# Design review: a minibinder for the putative ADA regulatory protein from Lactobacillales

Target sequence: MSNHVWVTEIDYVLNQHYAENITLDELAARVHGSKSHLRHVYKAQTGITPQQKLVTIRLSHAEHQLTNSSHSVAQIGRAVGIPNTAYFIKLFKKHYGVSPLQYRLAN

Starting design, the first reference: MKKYKVRFFPSDPKDGVLKKVVRLPEATDAIAKAVIKRLLLKMGAADGEPKVRLIKSKPGKKIFAATVMKGGKKKVWAVGVRQISEDEEDN

Here is the predicted structure of the unmutated complex.
Amino acid sequence: MSNHVWVTEIDYVLNQHYAENITLDELAARVHGSKSHLRHVYKAQTGITPQQKLVTIRLSHAEHQLTNSSHSVAQIGRAVGIPNTAYFIKLFKKHYGVSPLQYRLAN
Amino acid sequence: MKKYKVRFFPSDPKDGVLKKVVRLPEATDAIAKAVIKRLLLKMGAADGEPKVRLIKSKPGKKIFAATVMKGGKKKVWAVGVRQISEDEEDN
């Protein structure tokens, strides 16, 4: 299995199941590889770990909900798979540079 | 020239929301960043050149993060740049 096929399979799973508790074991099983090898190959090809990619996907969906719904910051964090609200705000700020509330108000 | 509303939402609760209307030939990323930096300096919200980065771009609207130093403190503004019609009231 080529490294591009592994990345494509991992990205597909992450995009389909981002709100769920995805395990590295589940990802590794999909490509018939070890967790260590999977993480190494994915990072070598994409520059980030699968876990970092998952956070990016979750925050992208959160951004969408901030602009297209009236759900609270806490509700959005839970919906995208980051149920700890303080941690969600910290990750969102790290990724987008502003708080979820600032982002919503600037829209 | 087109008409744009620029709104600034502070990270610091002691700061208030700021609003300006500007006229630009077009609000490209580069033009919008330059305008945001100039407005923050003119309004006294920054003690040096702001750092501005694009967060999101949509038809007729762009959202930026503007990081400034003011009074020795790092502050972040969420900045919305929205095209408005000539008939739209400034508010």

The structures described here, like the changes in binding, are a computational model's predictions; none of it has been observed in an experiment.

## 1. R7->D/I55->L

Both positions are on binder strands. R7, on strand 1, hydrogen-bonds the target's backbone at N107 through its side chain. I55, on strand 3, packs against target residues Y96, V98 and Y103.

The R7->D/I55->L form of the binder is predicted to grip the target far less tightly, so the reference stays. D7 makes no lasting contact with the target, while L55 still packs against the same three residues. Losing the arginine's hydrogen bond is a likely contributor, since aspartate is shorter and carries the opposite charge.

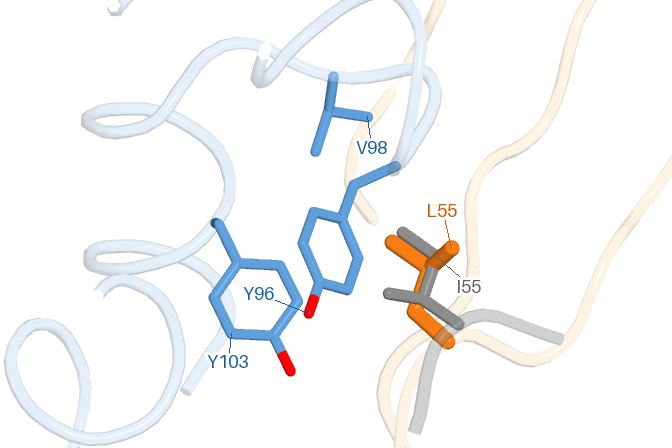
I55->L in close-up, with the old side chain gray, the new one orange and target residues Y96, V98 and Y103 blue. Each close-up shows one of several predicted models, with close polar atoms joined by dashes; the text goes by what most predictions agree on, which may be fewer bonds.

## 2. K61->L/G80->V

K61, on strand 4, reaches the target's backbone at A106 and N107 with side-chain hydrogen bonds and lies against N107. G80, on strand 5, only grazes A106.

Introduced into this binder, K61->L/G80->V is predicted to be a severe setback for binding, and the reference is kept. The model finds no reliable placement for this variant, so its new contacts can't be read. Leucine cannot hydrogen-bond through its side chain, which may explain part of the loss; the valine's share is unknown.

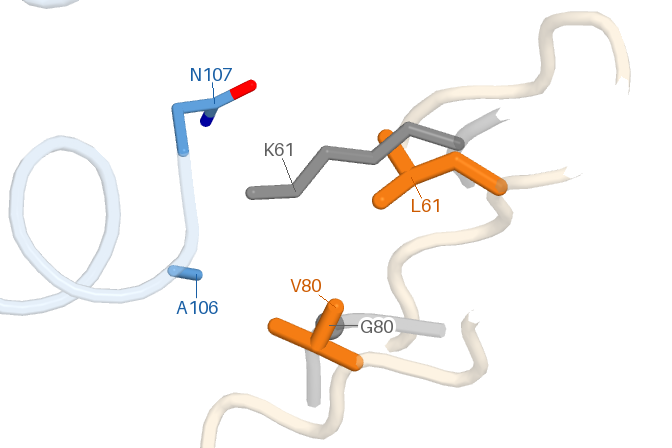
K61->L and G80->V beside target residues A106 and N107.

## 3. F9->L/K56->Y

F9, on strand 1, hydrogen-bonds Q102 through its own backbone and packs its ring on L105 and A106. K56, on strand 3, forms a salt bridge with the target's E63 and also packs on Y103.

With F9->L/K56->Y, the binder is predicted to hold the target far less firmly. The reference is unchanged. No trustworthy pose emerges to show the new contacts. Tyrosine has no positive charge to offer E63, and leucine lacks the aromatic ring, so either swap could be costly.

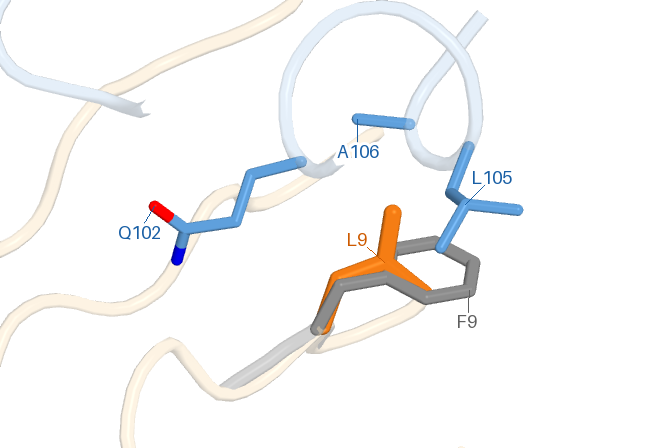
F9->L, laid onto the earlier design's pose, near target residues Q102, L105 and A106.

## 4. V76->I/A78->Q

Both residues are on strand 5. V76 hydrogen-bonds Q102 through its backbone, and A78 packs its small side chain on V98 and Q102.

The V76->I/A78->Q form of the binder is predicted to grip the target far less tightly, and the reference carries on. Its position on the target is too uncertain to interpret. One possible reason is that glutamine is larger and more polar than the alanine it replaces; V76->I is a milder change, but it isn't tested alone.

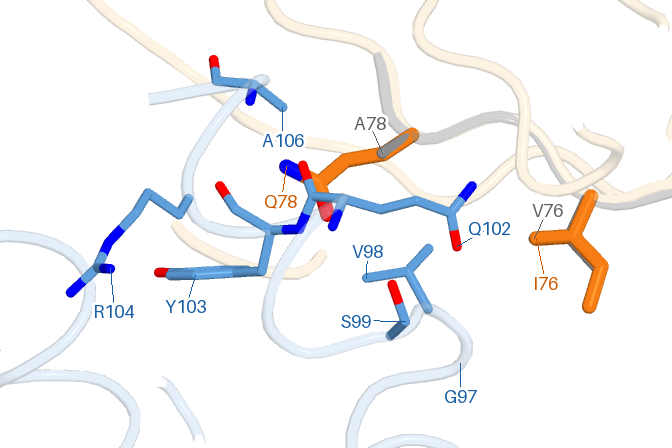
V76->I and A78->Q, laid onto the earlier design's pose, with target residues V98, Q102 and Y103 among those drawn.

## 5. K56->T/A78->K

K56 supplies the salt bridge to E63 and packs on Y103. A78 sits against V98 and Q102.

Introduced into this binder, K56->T/A78->K is predicted to be a major setback for binding; the reference holds. Again, the model cannot place the complex with confidence. Threonine is uncharged, so the pairing with E63 should be gone, while lysine brings length and charge to a spot occupied by a small nonpolar residue. The pair doesn't show which matters more.

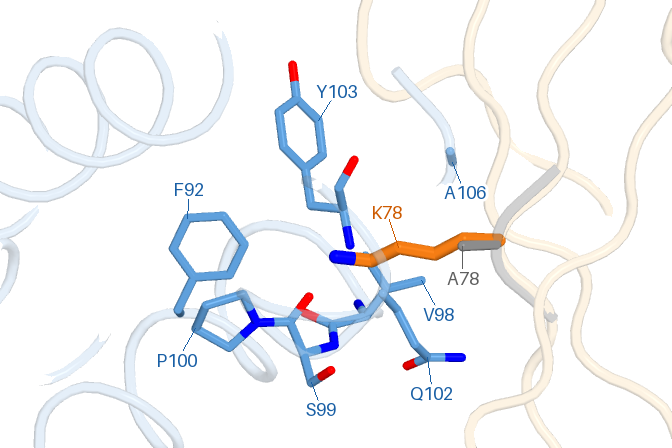
A78->K, laid onto the earlier design's pose, near target residues V98, Q102 and Y103.

## 6. K61->R/A78->K

K61 hydrogen-bonds the backbone of A106 and N107 and packs on N107. A78 packs on V98 and Q102.

With K61->R/A78->K, the binder is predicted to hold the target far less firmly, leaving the reference in place. The new contacts remain unresolved. Arginine keeps the positive charge at 61, so loss of charge there cannot be the cause. The bulky, charged lysine at 78 is a plausible one, though arginine's different shape could also matter.

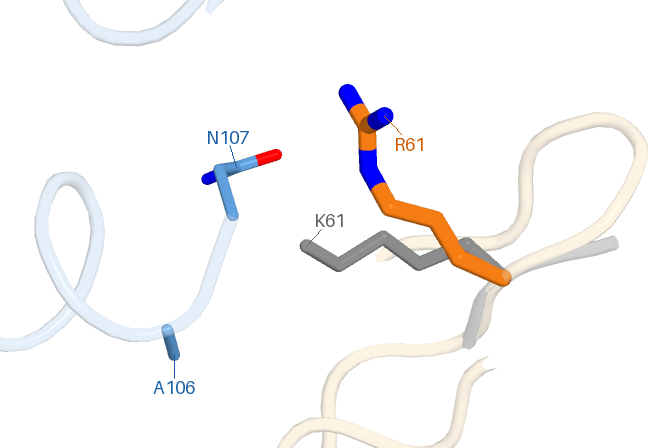
K61->R, laid onto the earlier design's pose, beside target residues A106 and N107.

## 7. R53->W/I63->L

R53, on strand 3, hydrogen-bonds the target's backbone at Y96 and packs on that residue. I63, on strand 4, packs on Y103, A106 and N107.

The R53->W/I63->L form of the binder is predicted to grip the target less tightly, a plain loss rather than a large one. The reference remains. W53 only skims Y96 and G97, L63 keeps Y103 and A106 but not N107, and K58 loses its hydrogen bond to N107. Tryptophan cannot replace arginine's charged, hydrogen-bonding side chain, which probably contributes.

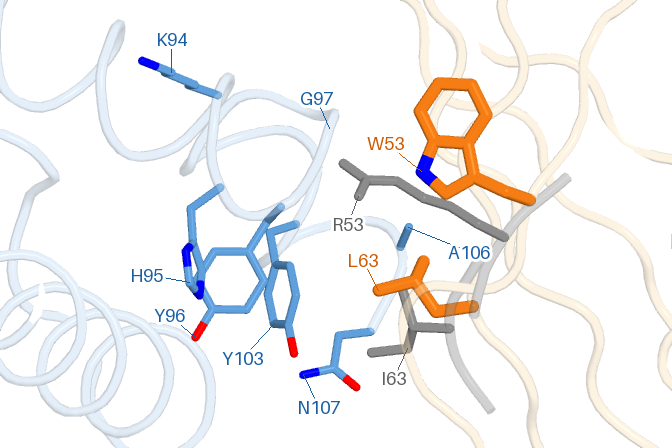
R53->W and I63->L, with target residues Y96, G97, Y103 and A106 among those drawn.

## 8. P10->V/W77->L

P10, on strand 1, lightly touches Q102. W77, on strand 5, has similarly slight contact with V98 and Q102.

Introduced into this binder, P10->V/W77->L is predicted to be a very large setback for binding, so the reference doesn't move. V10 loses its contact and L77 keeps its light ones. Nearby, S11 and P13 gain contacts around Q102 and L105, but F9's backbone hydrogen bond to Q102 disappears, as do the hydrogen bonds from R53 and K58. Those losses fit the outcome, though which swap causes them is unclear.

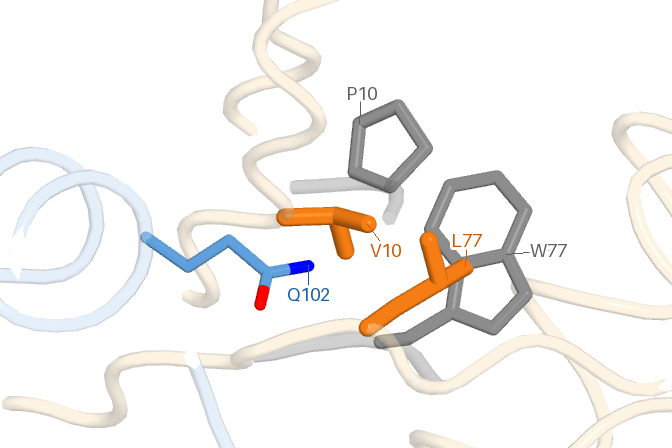
P10->V and W77->L around target residue Q102.

## 9. F9->Y/K56->E

F9 packs on L105 and A106 while its backbone bonds Q102. K56 pairs with E63 and packs on Y103.

With F9->Y/K56->E, the binder is predicted to hold the target far less firmly; the reference stands. No dependable pose is available. Glutamate would place a negative charge where lysine had faced the negative E63, a likely source of repulsion. Tyrosine keeps the ring but adds a polar hydroxyl, whose effect can't be separated here.

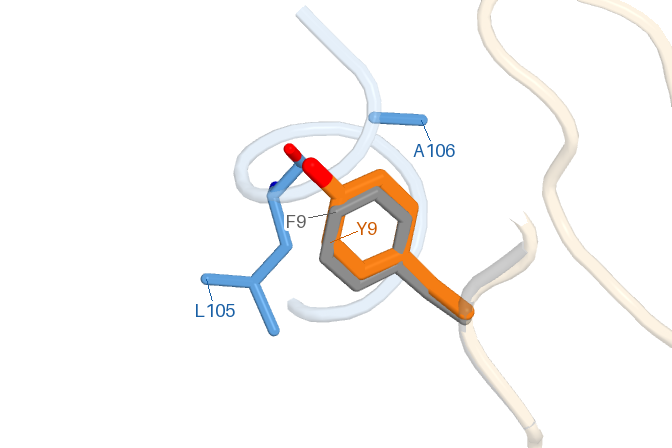
F9->Y, laid onto the earlier design's pose, near target residues L105 and A106.

## 10. S11->D/G80->S

S11, in the loop after strand 1, brushes Q102. G80, on strand 5, brushes A106.

The S11->D/G80->S form of the binder is predicted to grip the target more tightly, and it becomes the new reference. D11 forms a salt bridge with the target's K93 and packs on Q102, while S80 touches A106 as lightly as glycine did. The gain comes despite lost contacts from I55 to Y96, K58 to N107 and I63 to Y103. The new pairing of opposite charges is the likeliest reason.

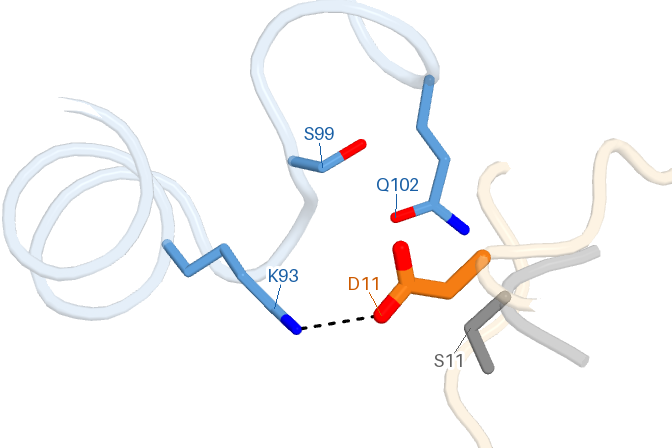
S11->D near target residues K93, S99 and Q102.

## 11. F9->K/A78->M

In the new reference, F9 still packs on L105 and A106 and bonds Q102 through its backbone. A78 still packs on V98 and Q102.

Introduced into this binder, F9->K/A78->M is predicted to be a heavy setback for binding, and the reference is retained. The model offers no firm placement. Lysine puts a charge where a nonpolar ring had packed, a probable problem; methionine is also much larger than alanine.

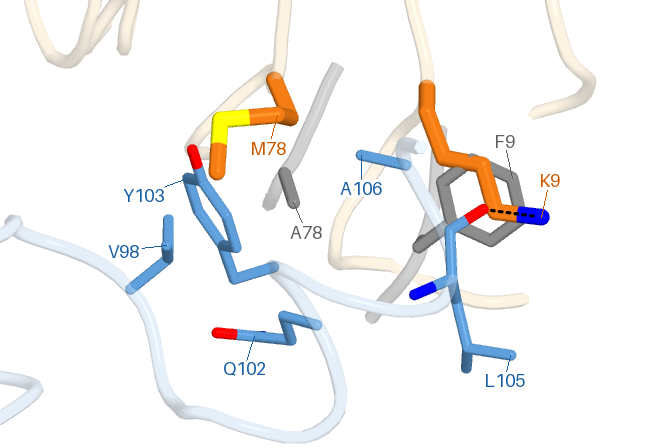
F9->K and A78->M, with target residues V98, Q102, L105 and A106 among those drawn.

## 12. F9->L/I55->Q

F9 has the same contacts as before. I55 now packs on V98 and Y103.

With F9->L/I55->Q, the binder is predicted to hold the target far less firmly, so the reference persists. Its contacts can't be read with confidence. Polar glutamine is a poor match for isoleucine's nonpolar packing, and leucine again removes the ring at position 9.

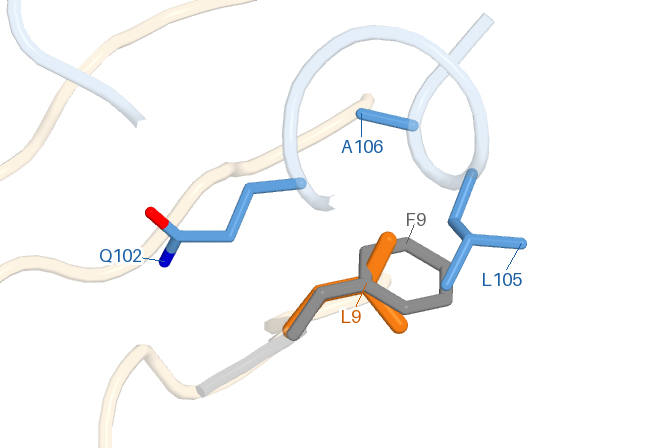
F9->L near target residues Q102, L105 and A106.

## 13. K61->E/A78->L

K61 hydrogen-bonds the backbone of A106 and N107 and packs on N107. A78 lies against V98 and Q102.

The K61->E/A78->L form of the binder is predicted to grip the target far less tightly. The reference is not replaced. The pose is again unreliable. Glutamate reverses the charge at 61, while leucine enlarges the side chain at 78 without making it polar; either could contribute.

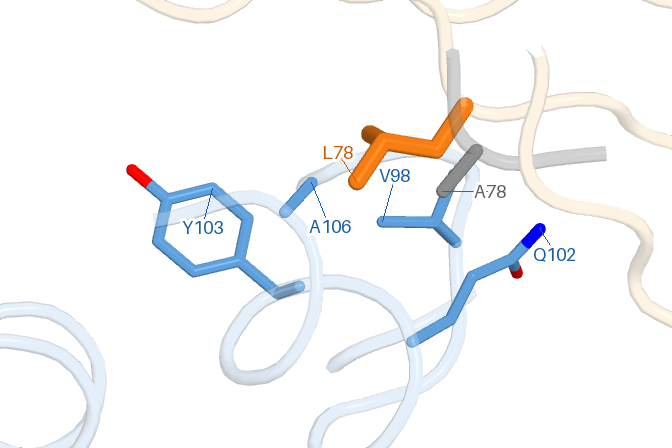
A78->L near target residues V98, Q102, Y103 and A106.

## 14. R53->K/K58->E

R53 hydrogen-bonds the backbone of Y96. K58, also on strand 3, barely reaches N107.

Introduced into this binder, R53->K/K58->E is predicted to be a neutral change for binding, and the reference is kept. Neither new side chain makes lasting contact with the target, but K56 gains a hydrogen bond to N107. That gain may offset the lost bond from R53.

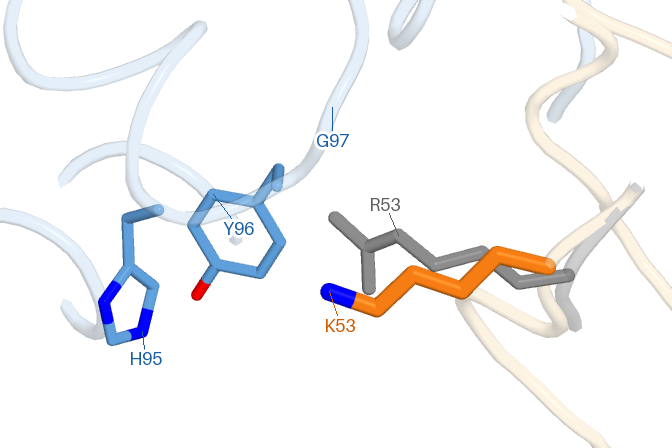
R53->K near target residues H95, Y96 and G97.

## 15. R7->Q/K56->P

In this reference, R7 has no lasting contact with the target. K56 holds its salt bridge with E63.

With R7->Q/K56->P, the binder is predicted to hold the target less firmly, by a clear but not extreme margin; the reference remains. Q7 still makes no lasting contact. P56 packs on Y96 and hydrogen-bonds Y103 through its backbone, and K58 gains contacts with T67 and N107. Against that, K61 loses its bond to A106 and its packing on N107. Proline's lack of charge, which ends the pairing with E63, is a likely cost.

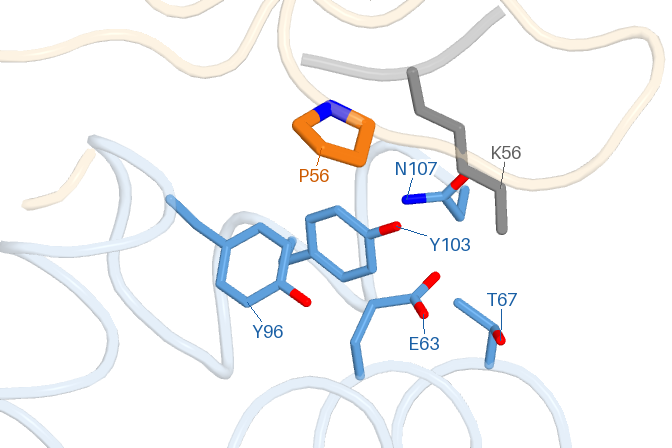
K56->P among target residues E63, T67, Y96, Y103 and N107.

## 16. K58->L/A78->S

K58 barely reaches N107. A78 packs on V98 and Q102.

The K58->L/A78->S form of the binder is predicted to grip the target far less tightly, and the reference continues. There is no reliable pose to examine. Serine is nearly as small as alanine, so bulk at 78 is an unlikely explanation here; its polarity, or the leucine at 58, may be to blame.

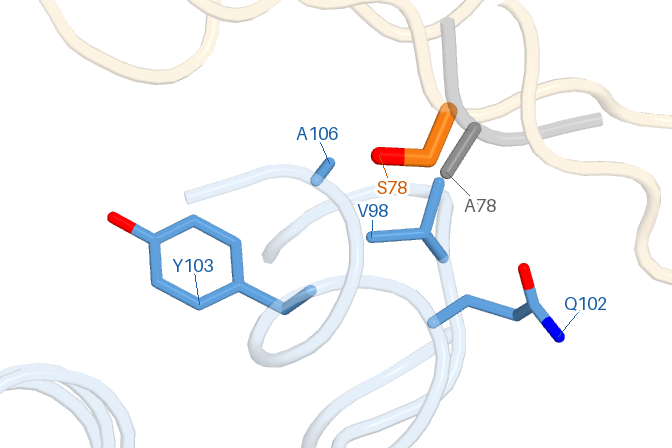
A78->S near target residues V98, Q102, Y103 and A106.

## 17. R53->L/I55->W

R53 hydrogen-bonds the backbone of Y96, and I55 packs on V98 and Y103.

Introduced into this binder, R53->L/I55->W is predicted to be a drastic setback for binding; the reference survives. The model can't settle the new contacts. Tryptophan is much bulkier than isoleucine and may not fit, while leucine gives up the arginine's hydrogen bond.

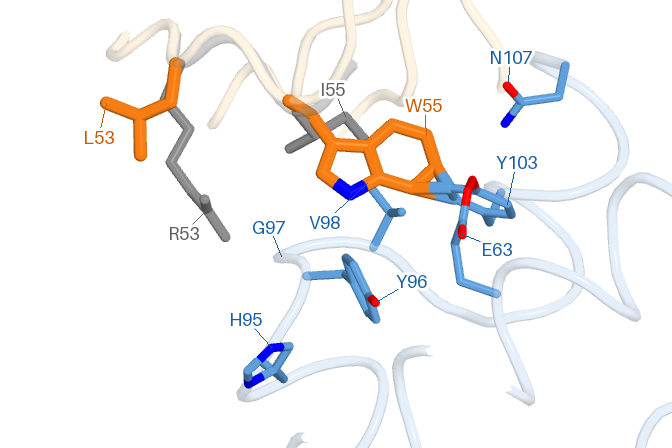
R53->L and I55->W, with target residues Y96, G97, V98 and Y103 among those drawn.

## 18. I31->T/I63->M

I31, on helix 1, makes no lasting contact with the target. I63 packs on A106 and N107.

With I31->T/I63->M, the binder is predicted to hold the target more firmly, and this candidate becomes the reference. T31 still makes no lasting contact. M63 packs on Y103 as well as A106 and N107, and K56 gains a hydrogen bond to N107, although K61 loses its bond to A106. Methionine's longer nonpolar side chain probably helps it reach Y103; any effect of I31->T is not visible in the contacts.

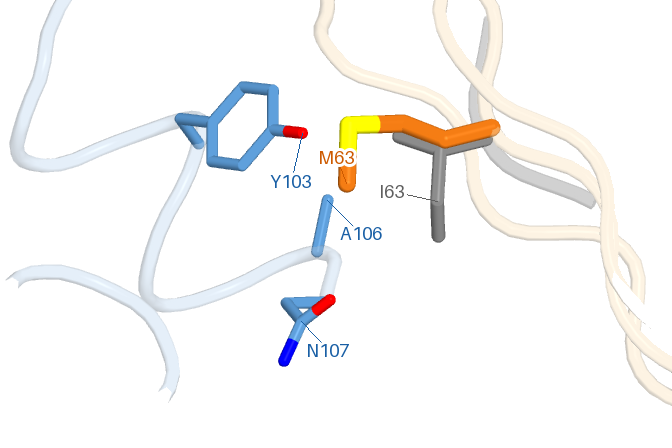
I63->M near target residues Y103, A106 and N107.

## 19. F9->V/A65->I

F9 packs on L105 and A106, with its backbone bonded to Q102. A65, on strand 4, packs on G97.

The F9->V/A65->I form of the binder is predicted to grip the target far less tightly, so the reference stays. V9 keeps the backbone bond and packs on Q102, L105 and A106; I65 adds V98. However, D11 loses its salt bridge with K93, and R53 loses its bond to Y96. The lost charge pairing may matter, but these contacts don't fully explain so large a drop.

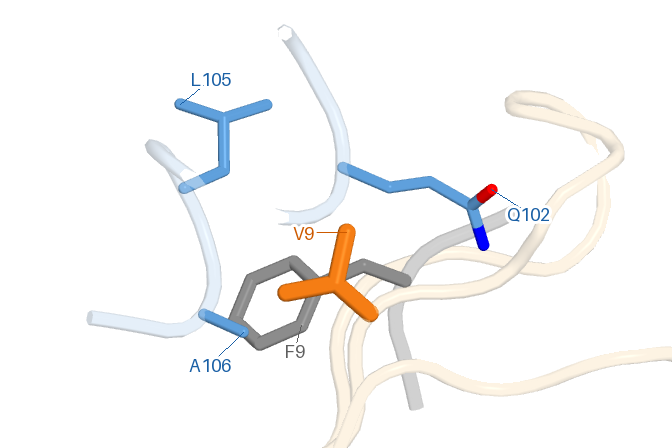
F9->V near target residues Q102, L105 and A106.

## The best design

The best design is the candidate from trial 18, carrying S11->D, G80->S, I31->T and I63->M. It is predicted to bind far better than the starting design.

Final sequence: MKKYKVRFFPDDPKDGVLKKVVRLPEATDATAKAVIKRLLLKMGAADGEPKVRLIKSKPGKKMFAATVMKGGKKKVWAVSVRQISEDEEDN

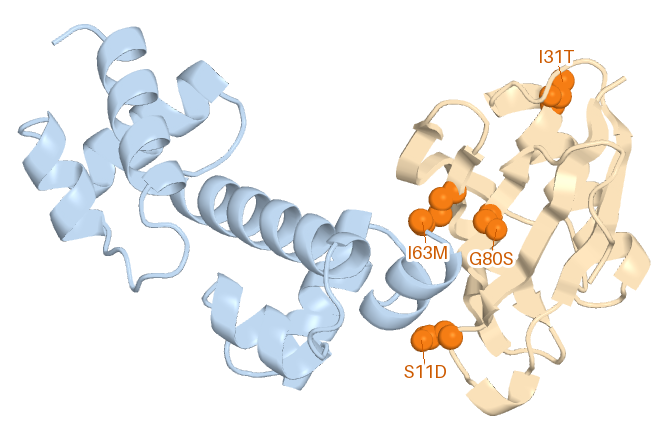
The whole final complex, with the target pale blue, the binder pale orange and the side chains that differ from the start shown as orange spheres.

## What this target wants from a binder

The predictions favor a mostly nonpolar strand surface ringed by well-placed charges. Nearly every lesson comes from paired swaps, so each is a guide rather than a rule.

At position 9, keep phenylalanine: leucine, tyrosine, lysine and valine all appear in much weaker candidates, even though valine preserves the local contacts. At 55, keep isoleucine against V98 and Y103; leucine, glutamine and tryptophan all coincide with large losses. At 63, a flexible nonpolar side chain suits Y103, A106 and N107, with methionine favored over isoleucine and leucine, subject to its partners.

At 78, favor a side chain both small and nonpolar. Larger residues and polar serine all accompany large losses, though never alone.

For charge, place aspartate at 11 to meet K93 and lysine at 56 to meet E63. Avoid glutamate at 56, and expect uncharged replacements there to cost binding. Keep lysine at 61 for N107; even arginine comes with a large loss, though A78->K accompanies it.

Position 53 looks more forgiving: arginine bonds the backbone of H95 and Y96 in the best design, yet lysine is neutral alongside K58->E. Tryptophan and leucine there appear only in weaker candidates. Finally, check the neighbors of any swap, because lost contacts often appear away from the residue that changed.